Interviewer: The target is a glutaredoxin-like protein from Moesziomyces, possibly a single domain of it: MATKKGAFLTASIDTMIPSLRLLSAQTGRVFKLTLYTGTDCQLCDVMRNEIATAAQHVPLTLATYNIRDDSLDDVHYWRRKYQYDIPVLHLDGQEIFRHRLKAAELVAKLQHARNEK

The starting binder is a nanobody: QVQLVESGGGSVQAGGSLRLSCAASGTTLSNAVIGWFRQAPGKEREGVAALKGYNGKTYYADSVKGRFTVSLDNAKNTVYLQMNSLKPEDTALYYCAADYNPIRKELDEESYDYWGQGTQVTVSA

With residues numbered sequentially along each chain, what does the site look like?

Designer: The nanobody's CDR3 lies across target strand residues K32, T34, Y36, A63 and Y65. CDR2 meets an acidic loop at D73 and D74, plus helix residues Y77 and W78, while CDR1 and CDR3 share the loop at D92 and G93. Every structure and binding effect here comes from computational prediction, not measurement.

Interviewer: What does N55R do in CDR2?

Designer: Predicted affinity is essentially unchanged. Arginine replaces a hydrogen bond to target D74 with packing and a salt bridge, but binder K57 loses its salt bridge to D73. The changes may cancel, and the starting design remains the current lead.

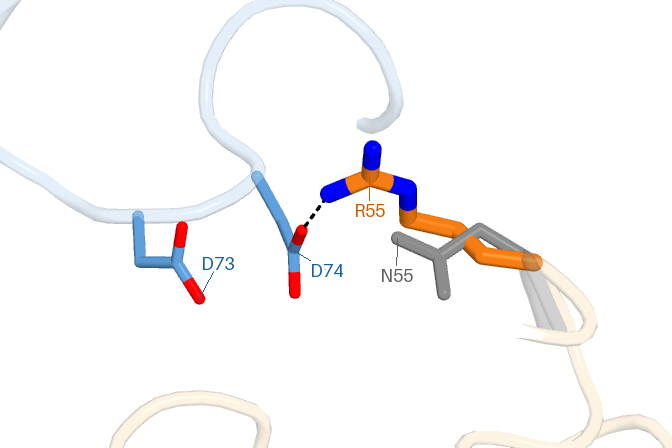
N55R beside target D73 and D74, with the old side chain gray, the new one orange and target residues blue. Only one of the repeated predictions is pictured each time, with dashes for its possible hydrogen bonds; only those that persist from model to model count as bonds in the text.

Interviewer: And D113E, in CDR3?

Designer: It comes out level in the prediction and is not kept. Either acid packs against target K32 and forms a salt bridge with it. The longer glutamate also approaches the like charge of target D92, so its reach offers no evident advantage.

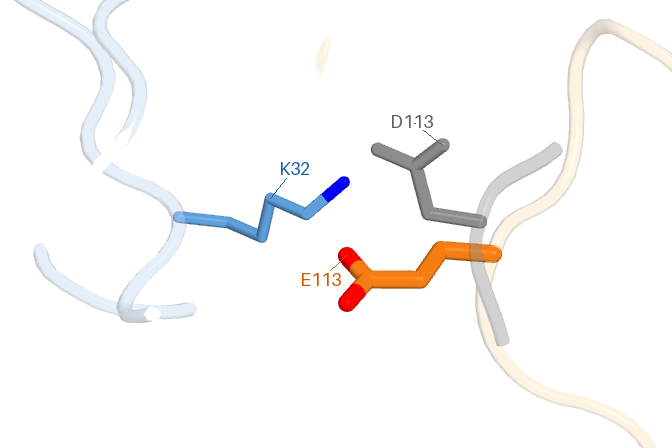
D113E with target K32.

Interviewer: How about Y100P and P102G together, also in CDR3?

Designer: The modelled interaction gets far weaker. Y100 originally rests on target D92 and G93, with a backbone hydrogen bond to T34, while P102 sits against T34, Y36 and Y65. The mutant has no reliable predicted placement. Lost packing and altered loop flexibility are plausible causes, but neither mutation can be singled out.

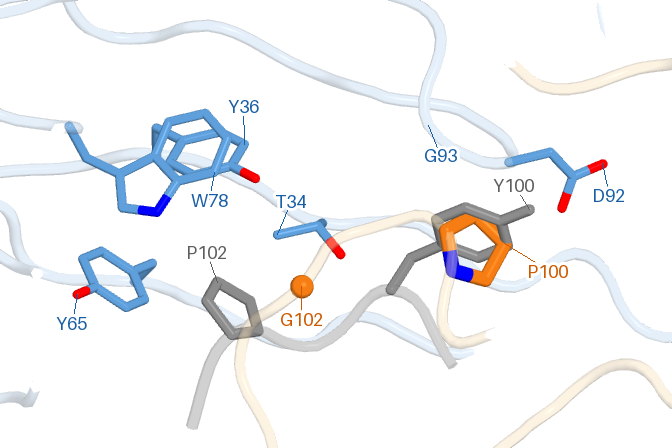
Y100P and P102G with target T34, Y36, Y65, W78, D92 and G93.

Interviewer: What happens with Y100F?

Designer: Predicted affinity is higher, making this the current lead. The ring stays on target D92 and G93, though the backbone bond to T34 drops out. Binder N101 now hydrogen-bonds to T34, Y114 gains packing on D92, and I103 leaves Y65. Perhaps this spot suits a ring without a hydroxyl, which is less costly to take out of water.

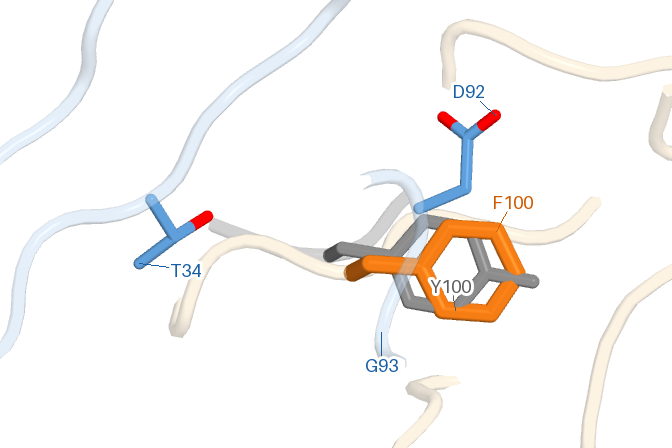
Y100F with target T34, D92 and G93.

Interviewer: Then F100L?

Designer: That design falls far behind in the prediction. Where phenylalanine covers target D92 and G93, leucine leaves the complex without a dependable arrangement. Hydrophobicity alone seems insufficient, perhaps because a flat ring fits better against the backbone exposed at a glycine.

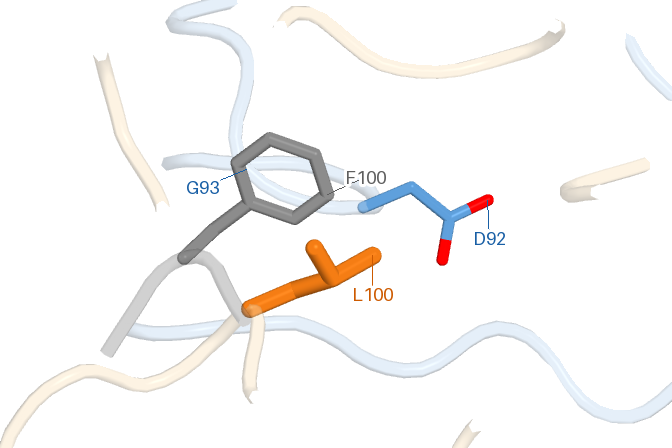
F100L with target D92 and G93.

Interviewer: What about T27R, in CDR1?

Designer: Predicted affinity is lower. Arginine keeps threonine's hydrogen bond to the target D92 backbone, adds a salt bridge with D92 and packs against Q94. However, the binder shifts. Despite new contacts with target D73 and K32, binder V2 leaves D92, and N31 and N55 lose their hydrogen bonds to G93 and D74. Accommodating the long side chain may cost more than it returns.

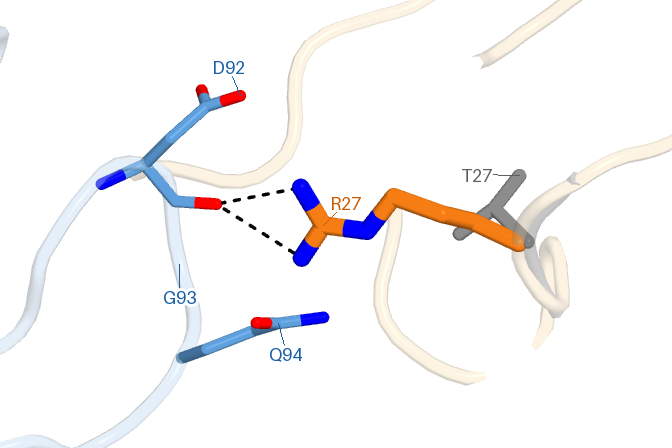
T27R with target D92, G93 and Q94, the old binder overlaid on the new pose.

Interviewer: How does Y54F fare, in CDR2?

Designer: The modelled interaction holds about steady, so the current lead stands. The hydrogen bond to target D74 goes, as does binder K57's salt bridge to D73, but the ring still lies against D74, Y77 and W78. That packing appears to matter more than the hydroxyl.

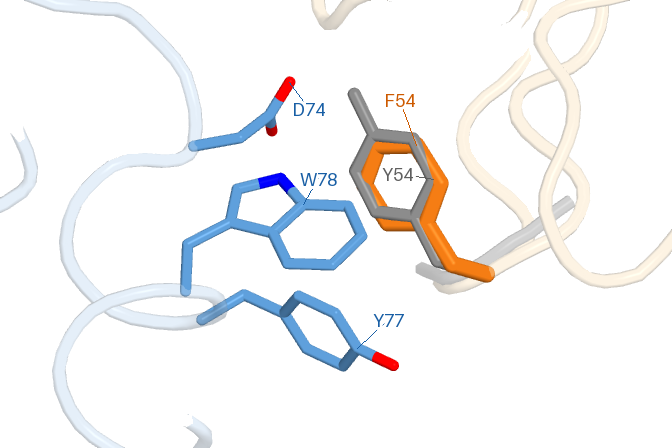
Y54F with target D74, Y77 and W78.

Interviewer: And Y54F combined with F100Y?

Designer: This pair comes out behind in the prediction. Both rings keep their packing, but the same CDR2 bonds disappear, and binder N101 loses its contacts with target T34 and A63. Since Y54F alone is neutral, the restored hydroxyl at 100 is the likely liability.

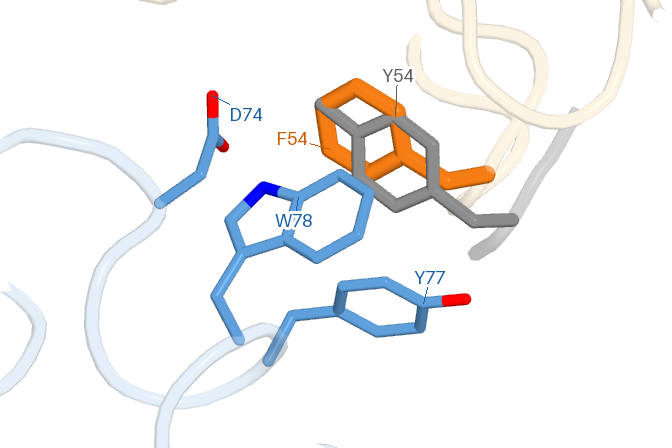
Y54F with target D74, Y77 and W78.

Interviewer: What does I103E do in CDR3?

Designer: The modelled interaction gets stronger, and this becomes the current lead, retaining F100. Isoleucine has no consistent contact in the preceding lead, whereas glutamate packs against target Y65 and L72. Its methylene groups may supply that packing while the charged tip stays in water. Binder Q1 also reaches target R29, although the K57 bridge to D73 and N101 bond to T34 are lost.

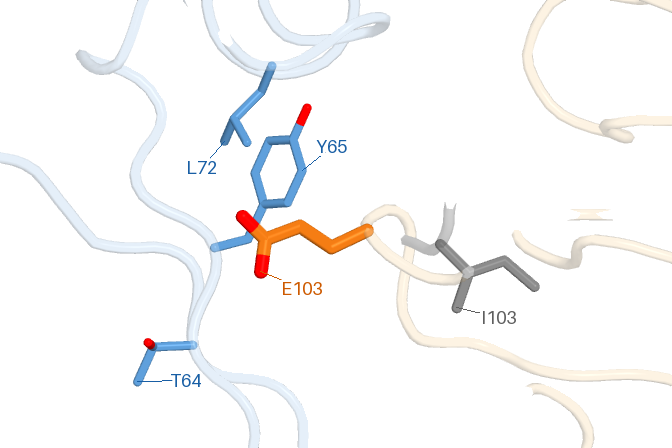
I103E with target T64, Y65 and L72.

Interviewer: What about V33I with I34M, in the binder's CDR1?

Designer: Predicted affinity is higher, so both join F100 and E103 in the current lead. Neither position touches the target consistently, before or after, and the only new contact is binder T27 against target Q94. The contacts do not really explain the gain. Internal packing might adjust the loop, but neither mutation can take individual credit.

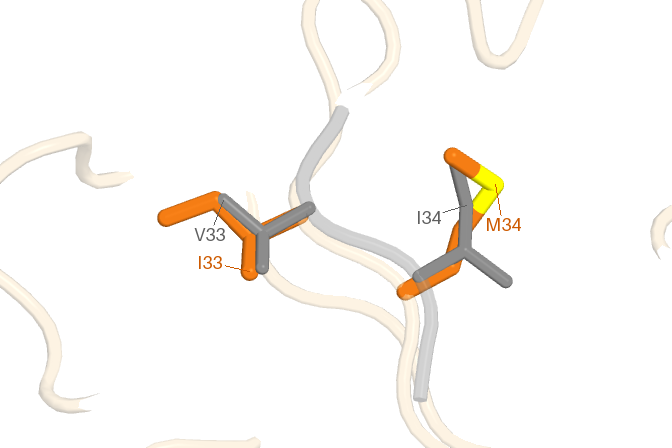
V33I and I34M, with no target residue close enough to draw.

Interviewer: And Y114W, in CDR3?

Designer: It comes out behind in the prediction. Tyrosine packs against target K32 and D92 and hydrogen-bonds to D92, while tryptophan keeps only the D92 packing. Binder D113 gains a salt bridge to K32, and T27 leaves Q94. The bulkier ring seems unable to serve both of tyrosine's partners.

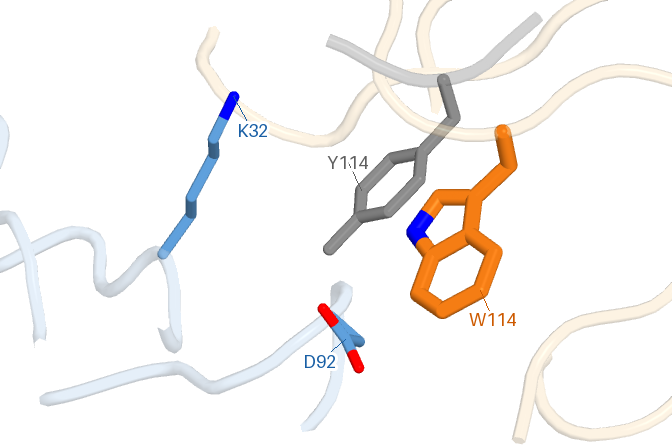
Y114W with target K32 and D92.

Interviewer: How do Y54F and Y114H do together?

Designer: Predicted affinity is lower. F54 again keeps its packing without the bond to target D74. Histidine preserves the hydrogen bond to D92 but no longer packs on K32 or D92, though binder D113 bridges to K32. Y54F is neutral in an earlier lead, which suggests, without proving, that position 114 needs packing as well as hydrogen bonding.

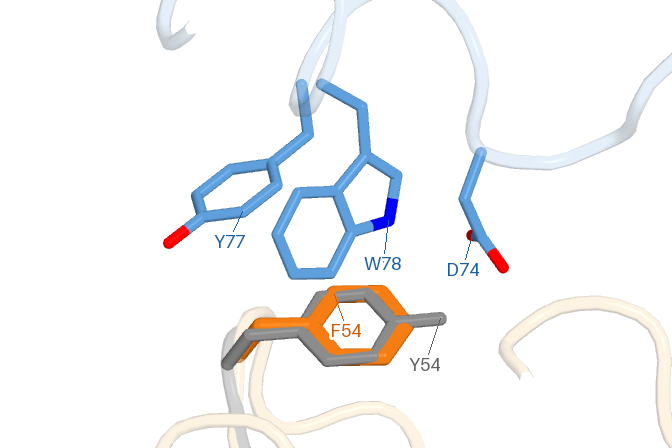
Y54F with target D74, Y77 and W78.

Interviewer: What about N31T in CDR1, together with Y114W?

Designer: The modelled interaction becomes much weaker. Threonine keeps asparagine's contact with target W78 and its bond to the G93 backbone, but stops packing on G93. W114 shows the same losses as before, and binder F100 loses the backbone bond to T34 that it has in the current lead. The drop exceeds that of Y114W alone, so the branched threonine probably adds harm in this combination.

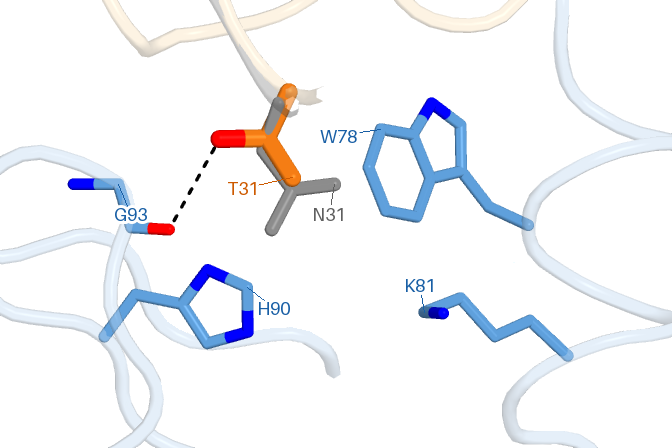
N31T with target W78, K81, H90 and G93.

Interviewer: And E103P, back in CDR3?

Designer: Predicted affinity is far lower. Glutamate's packing on target Y65 and L72 disappears, and proline finds no lasting contact. Binder K52 and N101 gain bonds to D73 and T34, without rescuing it. Isoleucine also lacks steady contact in an earlier lead, so proline's backbone restriction may be part of the penalty.

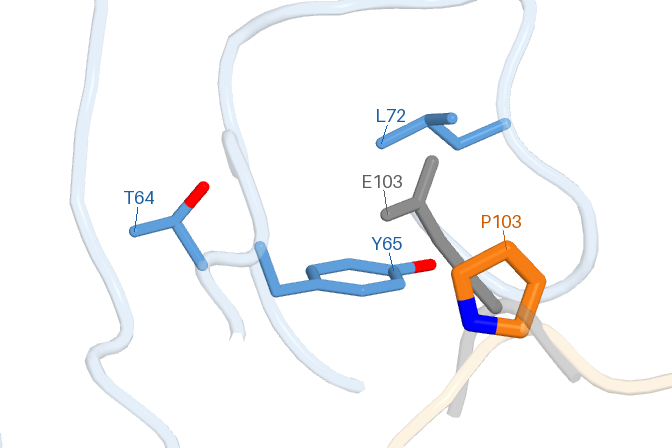
E103P with target T64, Y65 and L72.

Interviewer: What happens with T27A and T28M in CDR1?

Designer: The design comes out behind in the prediction. Alanine gives up the hydrogen bond to the target D92 backbone and the packing on Q94, merely grazing D92. Methionine loses T28's faint contact with Q94. Elsewhere, binder K52 gains a bridge to D73, but N31 leaves W78 and F100 loses its bond to T34. The missing hydroxyl at 27 is a plausible cause, though the mutations are not separated.

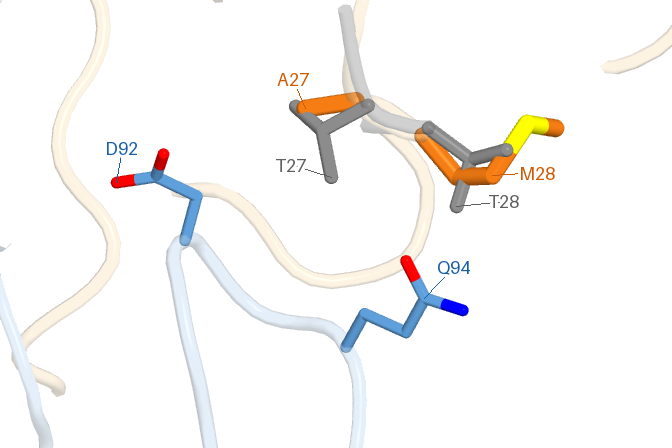
T27A and T28M with target D92 and Q94.

Interviewer: How about D113W, in CDR3?

Designer: Predicted affinity hardly moves, and the current lead stays. Aspartate in this lead packs on target K32 without a salt bridge, and tryptophan does likewise, while binder T27 leaves Q94. The position seems tolerant of both size and charge.

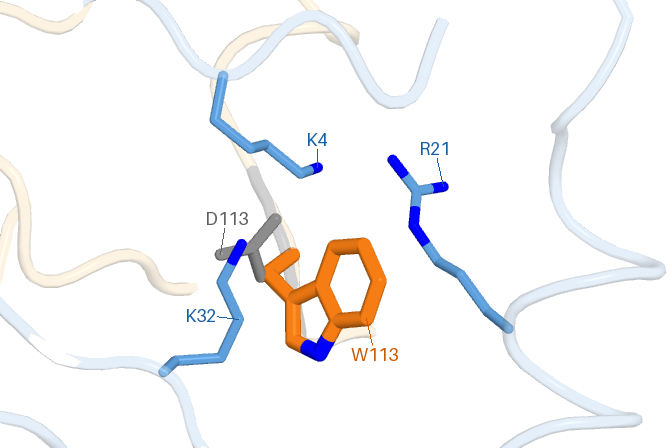
D113W with target K4, R21 and K32, the old binder overlaid on the new pose.

Interviewer: And P102D, in the same loop?

Designer: The modelled interaction weakens sharply. Proline nestles among target Y36, Y65 and W78, whereas aspartate retains only Y65 and sits near the negative D74. Charge repulsion, lost aromatic packing and a looser loop could all contribute.

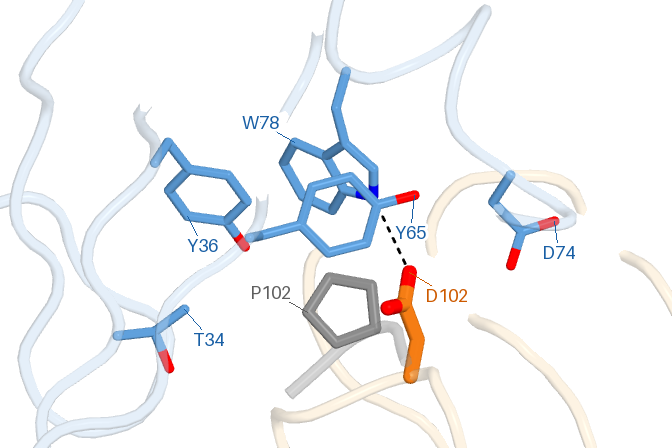
P102D with target T34, Y36, Y65, D74 and W78.

Interviewer: What does F100N do?

Designer: It lands far behind in the prediction. Asparagine still touches target D92 and G93 but lacks the backbone bond to T34. Binder N101 also leaves A63, and Y114 stops packing on D92. The aromatic ring may therefore help position neighboring residues too.

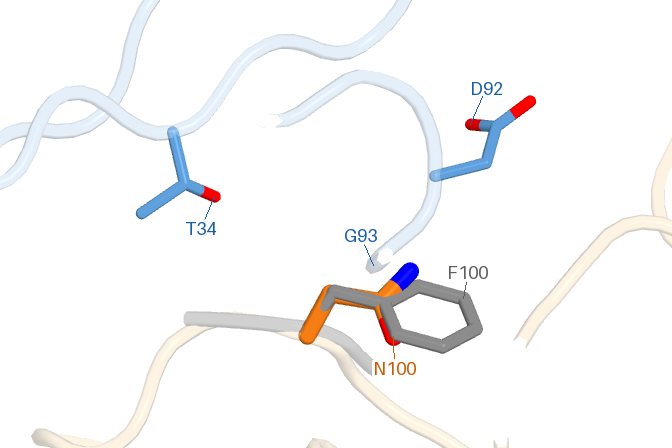
F100N with target T34, D92 and G93.

Interviewer: Which design is best overall?

Designer: The one carrying V33I, I34M, Y100F and I103E. Its predicted affinity is far higher than the starting design's, and its interface is modelled with confidence: QVQLVESGGGSVQAGGSLRLSCAASGTTLSNAIMGWFRQAPGKEREGVAALKGYNGKTYYADSVKGRFTVSLDNAKNTVYLQMNSLKPEDTALYYCAADFNPERKELDEESYDYWGQGTQVTVSA

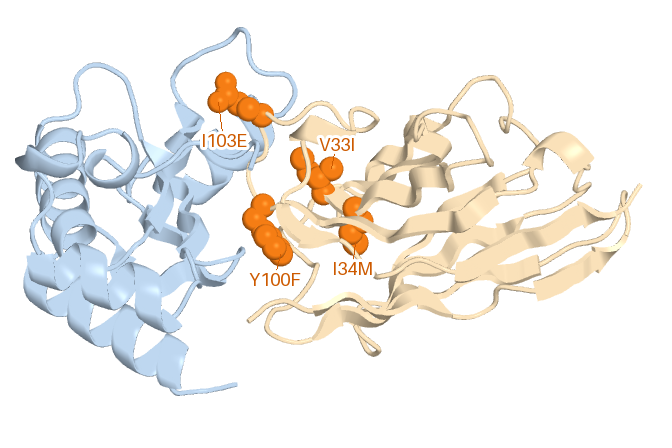
The final complex, with the target pale blue, the binder pale orange and side chains that differ from the start as orange spheres.

Interviewer: So what does this target want from a binder?

Designer: The predictions favor well-fitted packing, especially from CDR3. That means an aromatic ring at binder position 100, preferably phenylalanine, over target D92 and G93, and proline at 102 among Y36, Y65 and W78. They favor glutamate at 103 against Y65 and L72, and tyrosine at 114, which combines packing on K32 with a hydrogen bond to D92.

In CDR1, they support keeping the small polar T27 and N31 against the target backbone, with I33 and M34 as a pair. Either tyrosine or phenylalanine serves at 54, and positions 55 and 113 tolerate the changes tried.

They disfavor leucine or asparagine at 100, aspartate at 102, proline at 103, tryptophan at 114 and arginine at 27. Although the site has several acidic residues, reaching them with an added arginine brings no predicted gain.